Client: The target is Cupin 2, conserved barrel domain protein: MTDWSNKMIEETIHRRGTTVVRRPVLAPGEAMRWHRDPYHRVSVIFKGDVLAIEYRDVLPRKHISVTPRQVDWDEPSDRIHRAVNVGDGPYEEITVFFLAHPDDVPQPDAP
The starting antibody Fv is: VH: QVQLVQSGAEVKKPGASVKVSCKAFGYTDELEPLHWVRQAPGQGLEWVGWIILDDGETNYAQKFQGRVTMTRDTSISTAYMELSRLRSDDTAVYYCARQGDGEVHLSIWGQGTMVTVSS VL: DIQMTQSPSSVSASVGDRVTIACRASESIYKYLNWYQQRPGKAPQLLIYAANRLESGVPSRFSGSGSGTDFTLTINSLQPEDFATYYCQQNYSNILTFGGGTKLEIK

Co-folded model of the target and the binder:
């Protein structure tokens, strides 16, 4: 767990239709790549303590405490950003991306 | 792996401008900022600013605001730093540098470009 | 801007010695601290990132410690190739700042 082979991992572990599931893993001090998130997504935190969310145009960095079993829903954004593991232990999440907006699916009949 | 190759040494007179290029070879992430850092002879490292190749957004150290312009040409994976109204204390080696994947540090550095400003 | 204060500015030591270099930030930068080695005539090379993590290929005699405002680079059992200048650098803000450097001279 503590050797140099624990480099940042960001992998797609499932893909079907308009749903993509990714598993980012960050050692202490590692960052995700800079990116935009044009999709709704839900994240489940498996490991973590503190993330920093970095943007190009805002200082200082926004720090977010996270806990295992935490679930976050995030709205789309076109801002370039990344998450950085600024805690002392590993960070791991599973994120489900919805490539089509949930509200675009057919709804049951309304009253 | 990304490799950064810079343009050659320049000798300029006070009041002139210099434009240094930095070409990326290998896979590049155009959302990753490309930084410029300089070092005067016998002195420490000084951050000049960054540019994002994707959209050309820049951020300059306050000291260089109004004298530095960073641009890029994405068709050839090349960034440029232009410094105007040169003074003798602008004599330095100018580096381009960037982060590698998953990093929060500058790990990929160009070889440096010596700019000498003298009469 | 976040100021980085590095000490000592120079040190002279013998092969085999243990050398410690300090870096202090003017405000908390958490673990957003990097250490670079620069040999004469060369670009800086990363040694330590995130305060205490060794870059791949860096000898284990190098170590980093600290968080918040106070940081330390330690070289155990100094080798002749460690002659260089060492810089700390914060990247907590989007305006990067470097320490003034520590020149390590090997007797």
């Amino acid at each position: 767990m503590t050797d140099w082979s624990n480099k940042m991992i960001e992998e797609t572990i499932h893909r079907r239709g308009t749903t993509v599931v990714r598993r980012p893993v960050l050692a202490p001090g590692e960052a995700m790549r800079w990116h935009r998130d044009p999709y709704h997504r839900v994240s489940v935190i498996f490991k973590g303590d503190v993330l920093a969310i970095e943007y190009r145009d805002v200082l200082p960095r926004k720090h977010i405490s996270v806990t295992p079993r935490q679930v976050d829903w995030d709205e789309p954004s076109d801002r370039i950003h990344r998450a950085v593991n600024v805690g002392d232990g590993p960070y791991e999440e599973i994120t489900v991306f919805f490539l089509a907006h949930p509200d675009d699916v057919p709804q049951p009949d309304a009253p | 792996q990304v490799q950064l190759v810079q343009s050659g040494a320049e000798v300029k007179k006070p009041g002139a401008s210099v434009k240094v290029s930095c070409k990326a070879f290998g896979y590049t992430d155009e959302l990753e900022p490309l930084h410029w850092v300089r070092q005067a002879p016998g002195q420490g490292l000084e951050w000049v600013g960054w540019i994002i190749l994707d959209d050309g957004e820049t951020n300059y150290a306050q000291k260089f605001q109004g004298r530095v312009t960073m641009t890029r040409d994405t068709s050839i994976s090349t960034a440029y730093m232009e410094l105007s109204r040169l003074r003798s204390d602008d004599t330095a080696v100018y580096y381009c540098a960037r982060q590698g994947d998953g990093e929060v540090h500058l790990s990929i550095w160009g070889q440096g470009t010596m700019v000498t400003v003298s009469s | 801007d976040i100021q980085m204060t590095q000490s000592p500015s120079s040190v002279s030591a013998s092969v085999g010695d243990r050398v410690t270099i300090a870096c202090r930030a003017s405000e908390s930068i958490y673990k957003y601290l990097n250490w670079y080695q620069q040999r004469p005539g060369k670009a800086p090379q990363l040694l330590i990132y995130a305060a205490n993590r060794l870059e791949s290929g860096v000898p284990s005699r190098f170590s980093g410690s600290g968080s918040g405002t106070d940081f330390t680079l330690t070289i155990n059992s100094l080798q002749p190739e460690d002659f260089a200048t060492y810089y700390c650098q914060q990247n907590y803000s989007n305006i990067l700042t470097f320490g003034g450097g520590t020149k390590l001279e090997i007797k």

Consultant: Every structure and binding outcome here comes from prediction, not measurement.

Client: Numbering each chain sequentially, what about heavy-chain Glu57 to Leu with light-chain Asn94 to Asp?

Consultant: Glu57 grazes target Arg56 and Asp57; Asn94 hydrogen-bonds to the target's Arg56 backbone and touches Leu59. Predicted binding is weaker, with no reliable pose to explain why.

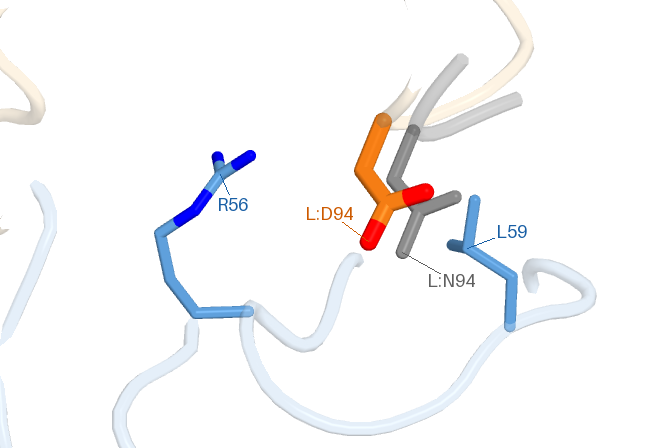
Light-chain Asn94 to Asp, old side chain gray and new orange, with target Arg56 and Leu59 in blue. Here and below, any dashes link polar atoms that lie close in one sampled model; the text counts only contacts that most of the models share.

Client: And light-chain Tyr30 to His and Asn94 to Tyr?

Consultant: Tyr30 rests against target His63, Asn94 against Leu59. Predicted binding is essentially unchanged. Tyr94 meets target Arg56 and Asp57 while His30 has no lasting partner, so gains may offset losses.

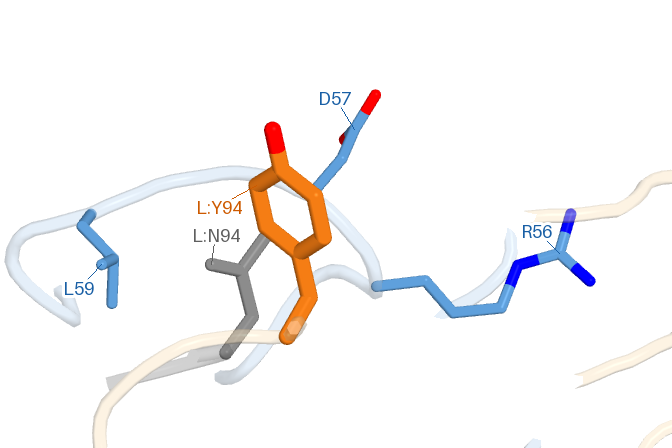
Light-chain Asn94 to Tyr, with target Arg56, Asp57 and Leu59.

Client: Heavy-chain Tyr27 to Phe and Ile52 to Phe, with light-chain Lys31 to Asn?

Consultant: Tyr27 brushes target Arg33, Ile52 touches Arg56, and Lys31 pairs with Asp88. This variant has weaker predicted binding. Its placement is uncertain, but losing that salt bridge may contribute.

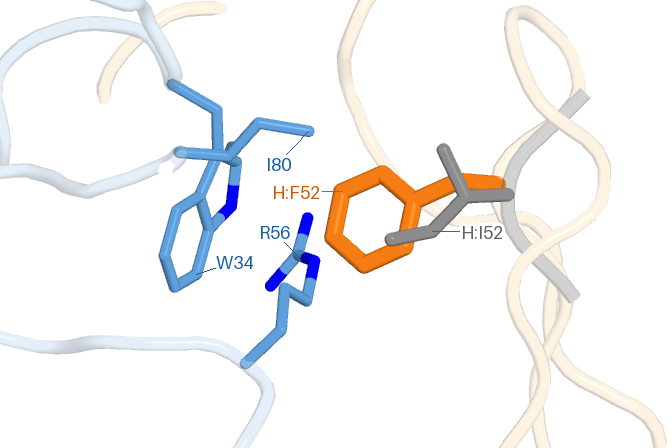
Heavy-chain Ile52 to Phe, overlaid on the template's pose, with target Trp34, Arg56 and Ile80.

Client: What about heavy-chain Tyr27 to Gln, Asp55 to Glu and Glu103 to Asn, plus light-chain Asn94 to Val?

Consultant: Tyr27 and Asp55 skim target Arg33 and Arg36 respectively; Glu103's backbone bonds to target Arg82, and Asn94 to Arg56. Predicted binding holds level. Glu55 gains a salt bridge to target Arg36, and Asn103 keeps the backbone bond. Val94 contacts target Arg56 and Leu59 without a hydrogen bond, possibly cancelling the gain.

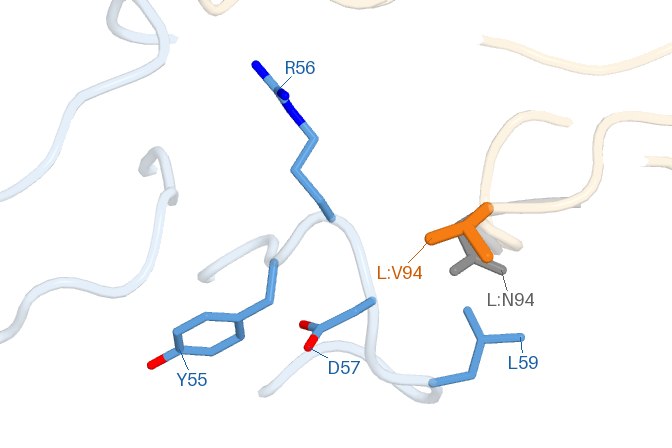
Light-chain Asn94 to Val, with target Arg56 and Leu59.

Client: Heavy-chain Ile52 to Thr and Glu57 to Gln, with light-chain Tyr32 to His and Asn94 to Tyr?

Consultant: Ile52, Glu57 and Asn94 lie around target Arg56; Tyr32 covers target Ala52, Arg61, Val84 and Val86. Predicted binding is stronger, and this variant replaces the start as the template. Thr52 still touches Arg56, His32 keeps Arg61 and hydrogen-bonds to target His63, and Tyr94 reaches target Val58. Heavy-chain Asp54 gains a salt bridge to Arg56. Better polar pairing may help, though no mutation is isolated.

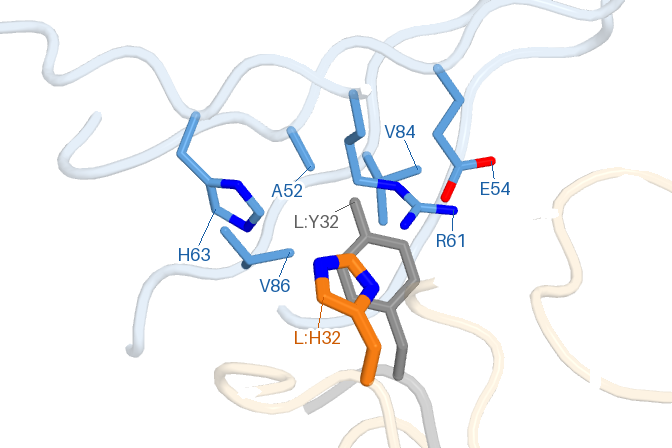
Light-chain Tyr32 to His, with target Arg61, His63, Val84 and Val86.

Client: How about heavy-chain Glu103 to Asp and light-chain Tyr92 to Arg?

Consultant: Glu103 bonds to target Arg82 and Tyr92 to Arg61, both through their backbones; Tyr92 also leans on Arg61. Predicted binding is much weaker. No dependable pose emerges, but the new arginine could repel Arg61.

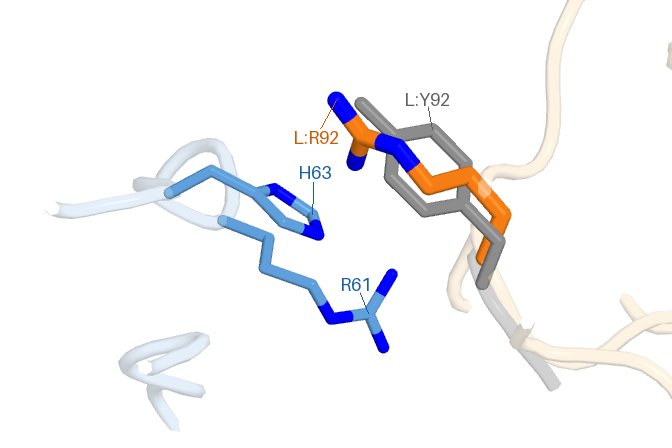
Light-chain Tyr92 to Arg, overlaid on the template's pose, with target Arg61 and His63.

Client: Heavy-chain Glu103 to Leu, with light-chain Asn91 to Ser, Tyr92 to His and Ser93 to Tyr?

Consultant: Glu103 holds target Arg82; Asn91 and Tyr92 make backbone bonds to target Arg61, which Ser93 grazes. The result is weaker predicted binding. Ser91 keeps its bond and Tyr93 meets target Pro60, but Leu103 and His92 lose their bonds, and heavy-chain Trp50 leaves target Arg56. Those losses probably dominate.

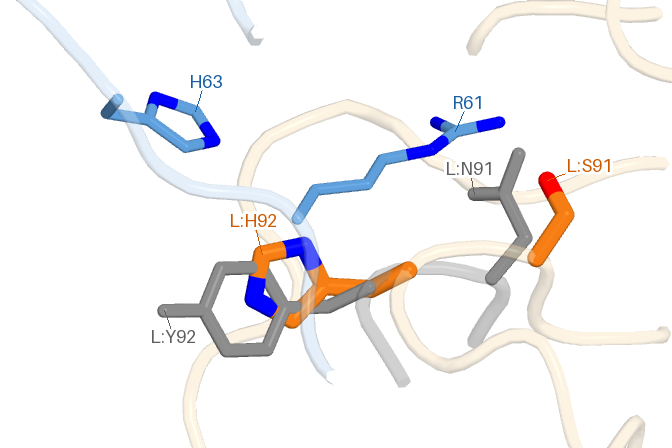
Light-chain Tyr92 to His and Asn91 to Ser, with target Arg61 and His63.

Client: Heavy-chain Leu31 to Val and Glu103 to Met, with light-chain Tyr30 to Thr and Asn91 to Thr?

Consultant: Leu31 nestles against target Trp34 and Ile80; the others contact target Arg82, His63 and Arg61 respectively. Predicted binding becomes far weaker. The pose is unresolved, though the shorter Val31 and Thr30 might leave packing gaps.

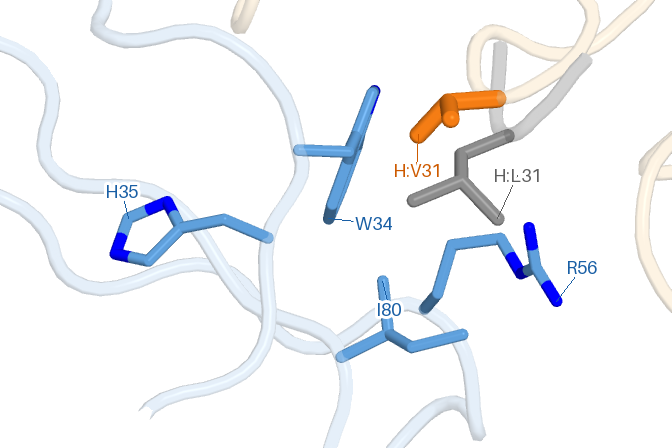
Heavy-chain Leu31 to Val, overlaid on the template's pose, with target Trp34 and Ile80.

Client: And heavy-chain Glu32 to Phe and Gly102 to Ser, with light-chain His32 to Thr?

Consultant: Glu32 hydrogen-bonds to target Trp34, Gly102 to Ala31 backbone to backbone, and His32 to His63. Much weaker predicted binding follows, without a trustworthy pose. The side-chain bonds may be lost, and serine may not fit where glycine does.

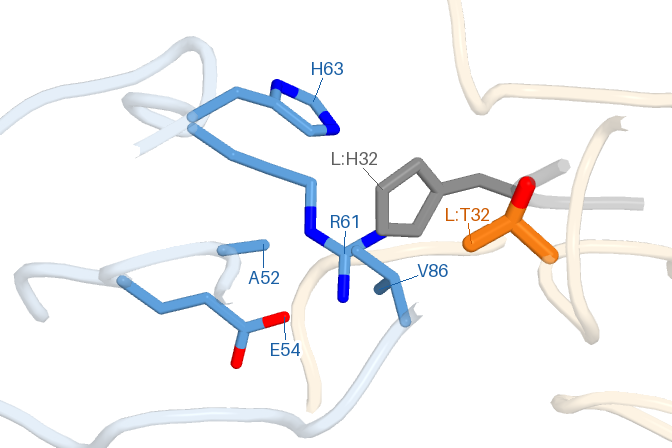
Light-chain His32 to Thr, with target Arg61 and His63.

Client: Heavy-chain Asp101 to Asn and Glu103 to Met, with light-chain Arg53 to Tyr?

Consultant: Asp101 forms a salt bridge with target Arg33, Glu103 bonds to Arg82, and Arg53 touches Pro28. Predicted binding is weaker. Met103 and Tyr53 preserve their contacts, but Asn101 merely brushes target Asn6, and heavy-chain Glu32 loses its bond to target Trp34. The missing charge pair is a likely contributor.

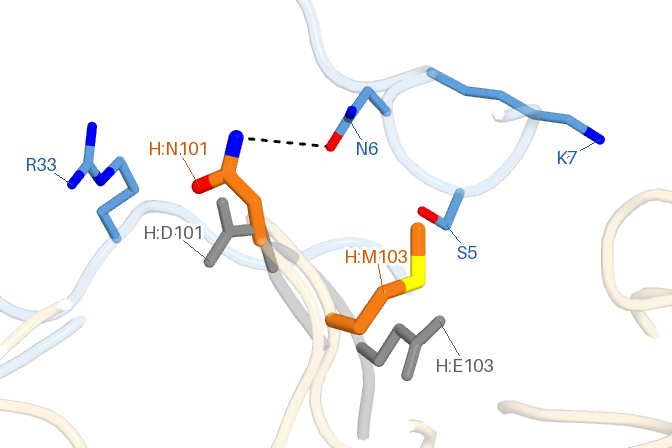
Heavy-chain Glu103 to Met and Asp101 to Asn, with target Asn6 and Arg33.

Client: What of heavy-chain Glu30 to Trp, with light-chain Tyr30 to Leu and Ala50 to Thr?

Consultant: Tyr30 lies against target His63, while Glu30 and Ala50 only skirt target Arg56 and Gly29. Here predicted binding is far weaker. With no credible pose, the contacts cannot explain it.

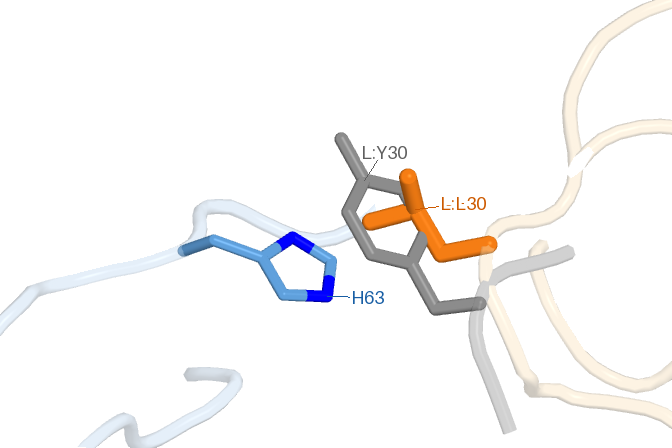
Light-chain Tyr30 to Leu, with target His63.

Client: Heavy-chain Gln99 to Glu with light-chain Ser93 to Lys?

Consultant: Gln99 hydrogen-bonds to target Arg82, and Ser93 grazes target Arg61. Predicted binding comes out much weaker. The placement is uncertain, but lysine near Arg61 could be repelled.

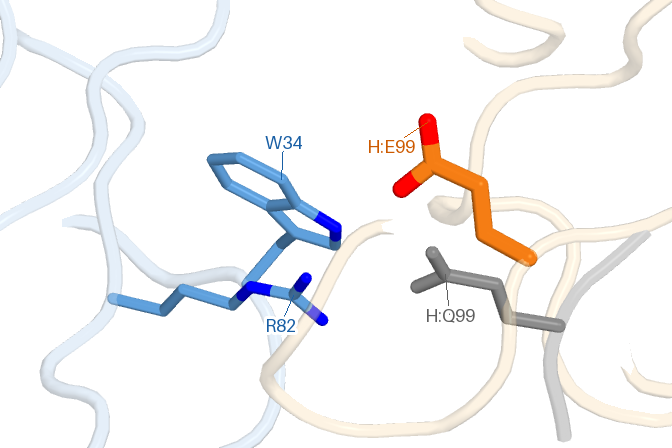
Heavy-chain Gln99 to Glu, overlaid on the template's pose, with target Trp34 and Arg82.

Client: Heavy-chain Leu53 to Phe and Gln99 to Glu, with light-chain Arg53 to Gln?

Consultant: Leu53 has no regular partner, Gln99 bonds to target Arg82, and Arg53 touches target Pro28. Stronger predicted binding makes this the template. Glu99 forms a salt bridge with Arg82, Gln53 keeps Pro28, and Phe53 stays unengaged. Heavy-chain Gln57 gains hydrogen bonds to target Arg56, while heavy-chain Glu32 loses its bond to Trp34. A more negative binder plausibly suits this arginine-rich surface, suggesting that the previous variant suffers from Lys93 or its combination with Glu99.

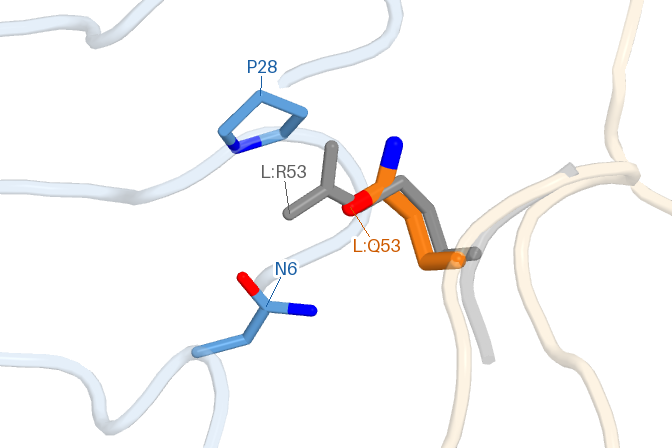
Light-chain Arg53 to Gln, with target Asn6 and Pro28.

Client: Heavy-chain Asp54 to Ile and Gly102 to Glu, with light-chain Tyr30 to Arg?

Consultant: The original residues engage target Arg56, Ala31 and His63 respectively. Predicted binding is far weaker, and no clear pose results. Removing the Asp54 salt bridge or crowding the glycine site could be responsible.

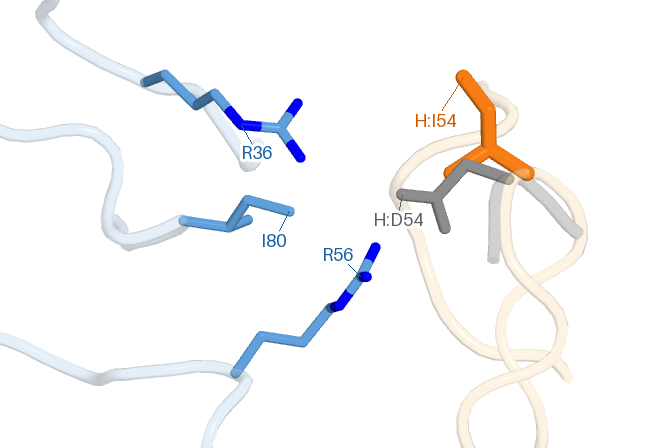
Heavy-chain Asp54 to Ile, overlaid on the template's pose, with target Arg36 and Arg56.

Client: And heavy-chain Thr28 to Ile and Glu32 to Gln?

Consultant: Thr28 makes no persistent contact, and Glu32 now just skims target Trp34. Predicted binding is stronger, so both mutations join the template. Gln32 settles against Trp34 while Ile28 remains unengaged; a neutral amide may suit that ring better than a charge.

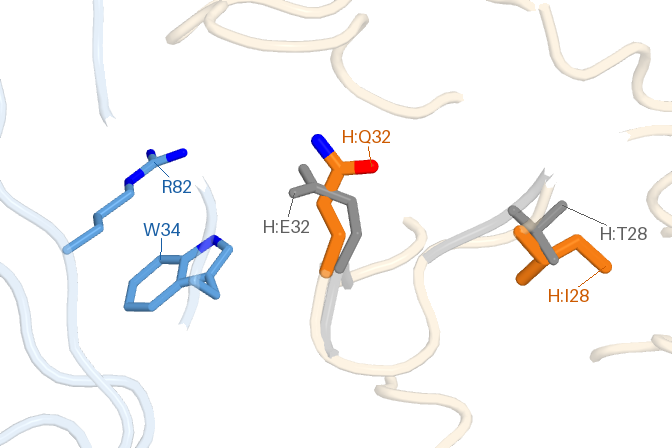
Heavy-chain Glu32 to Gln and Thr28 to Ile, with target Trp34 and Arg82.

Client: Which design is best overall?

Consultant: That variant, with much stronger predicted binding than the start and a moderately confident interface. It carries heavy-chain Ile28, Gln32, Thr52, Phe53, Gln57 and Glu99, and light-chain His32, Gln53 and Tyr94.
Its sequence is: VH: QVQLVQSGAEVKKPGASVKVSCKAFGYIDELQPLHWVRQAPGQGLEWVGWITFDDGQTNYAQKFQGRVTMTRDTSISTAYMELSRLRSDDTAVYYCAREGDGEVHLSIWGQGTMVTVSS VL: DIQMTQSPSSVSASVGDRVTIACRASESIYKHLNWYQQRPGKAPQLLIYAANQLESGVPSRFSGSGSGTDFTLTINSLQPEDFATYYCQQNYSYILTFGGGTKLEIK

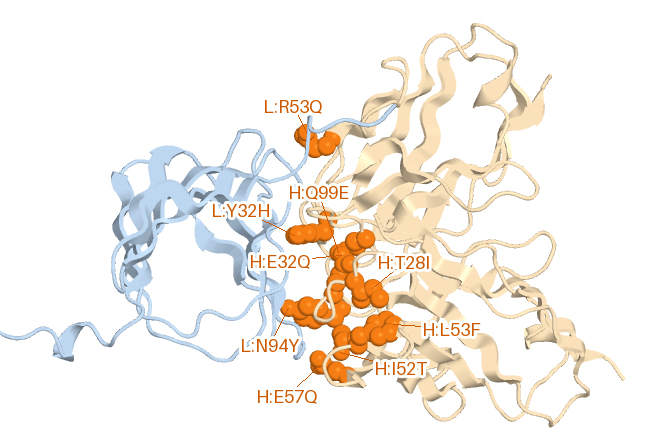
The final complex, target pale blue and binder pale orange, with side chains that differ from the start as orange spheres.

Client: What does this target want from a binder?

Consultant: The predictions favor acids facing its arginines: heavy-chain Asp54 and Asp55 at target Arg56, Glu99 at Arg82, and Asp101 at Arg33. They favor uncharged packing on target Trp34 from heavy-chain Leu31, Gln32 and Pro33, and glycine at heavy-chain 102, where the backbones meet. Light-chain rings suit the rest: Tyr30, His32 and Tyr92 around target Arg61 and His63, and Tyr94 on target Val58 and Leu59.

They argue against positive charges at light-chain 92 or 93, removing salt bridges, and shrinking heavy-chain Leu31 or light-chain Tyr30. Because the mutations come in groups, each preference remains an inference.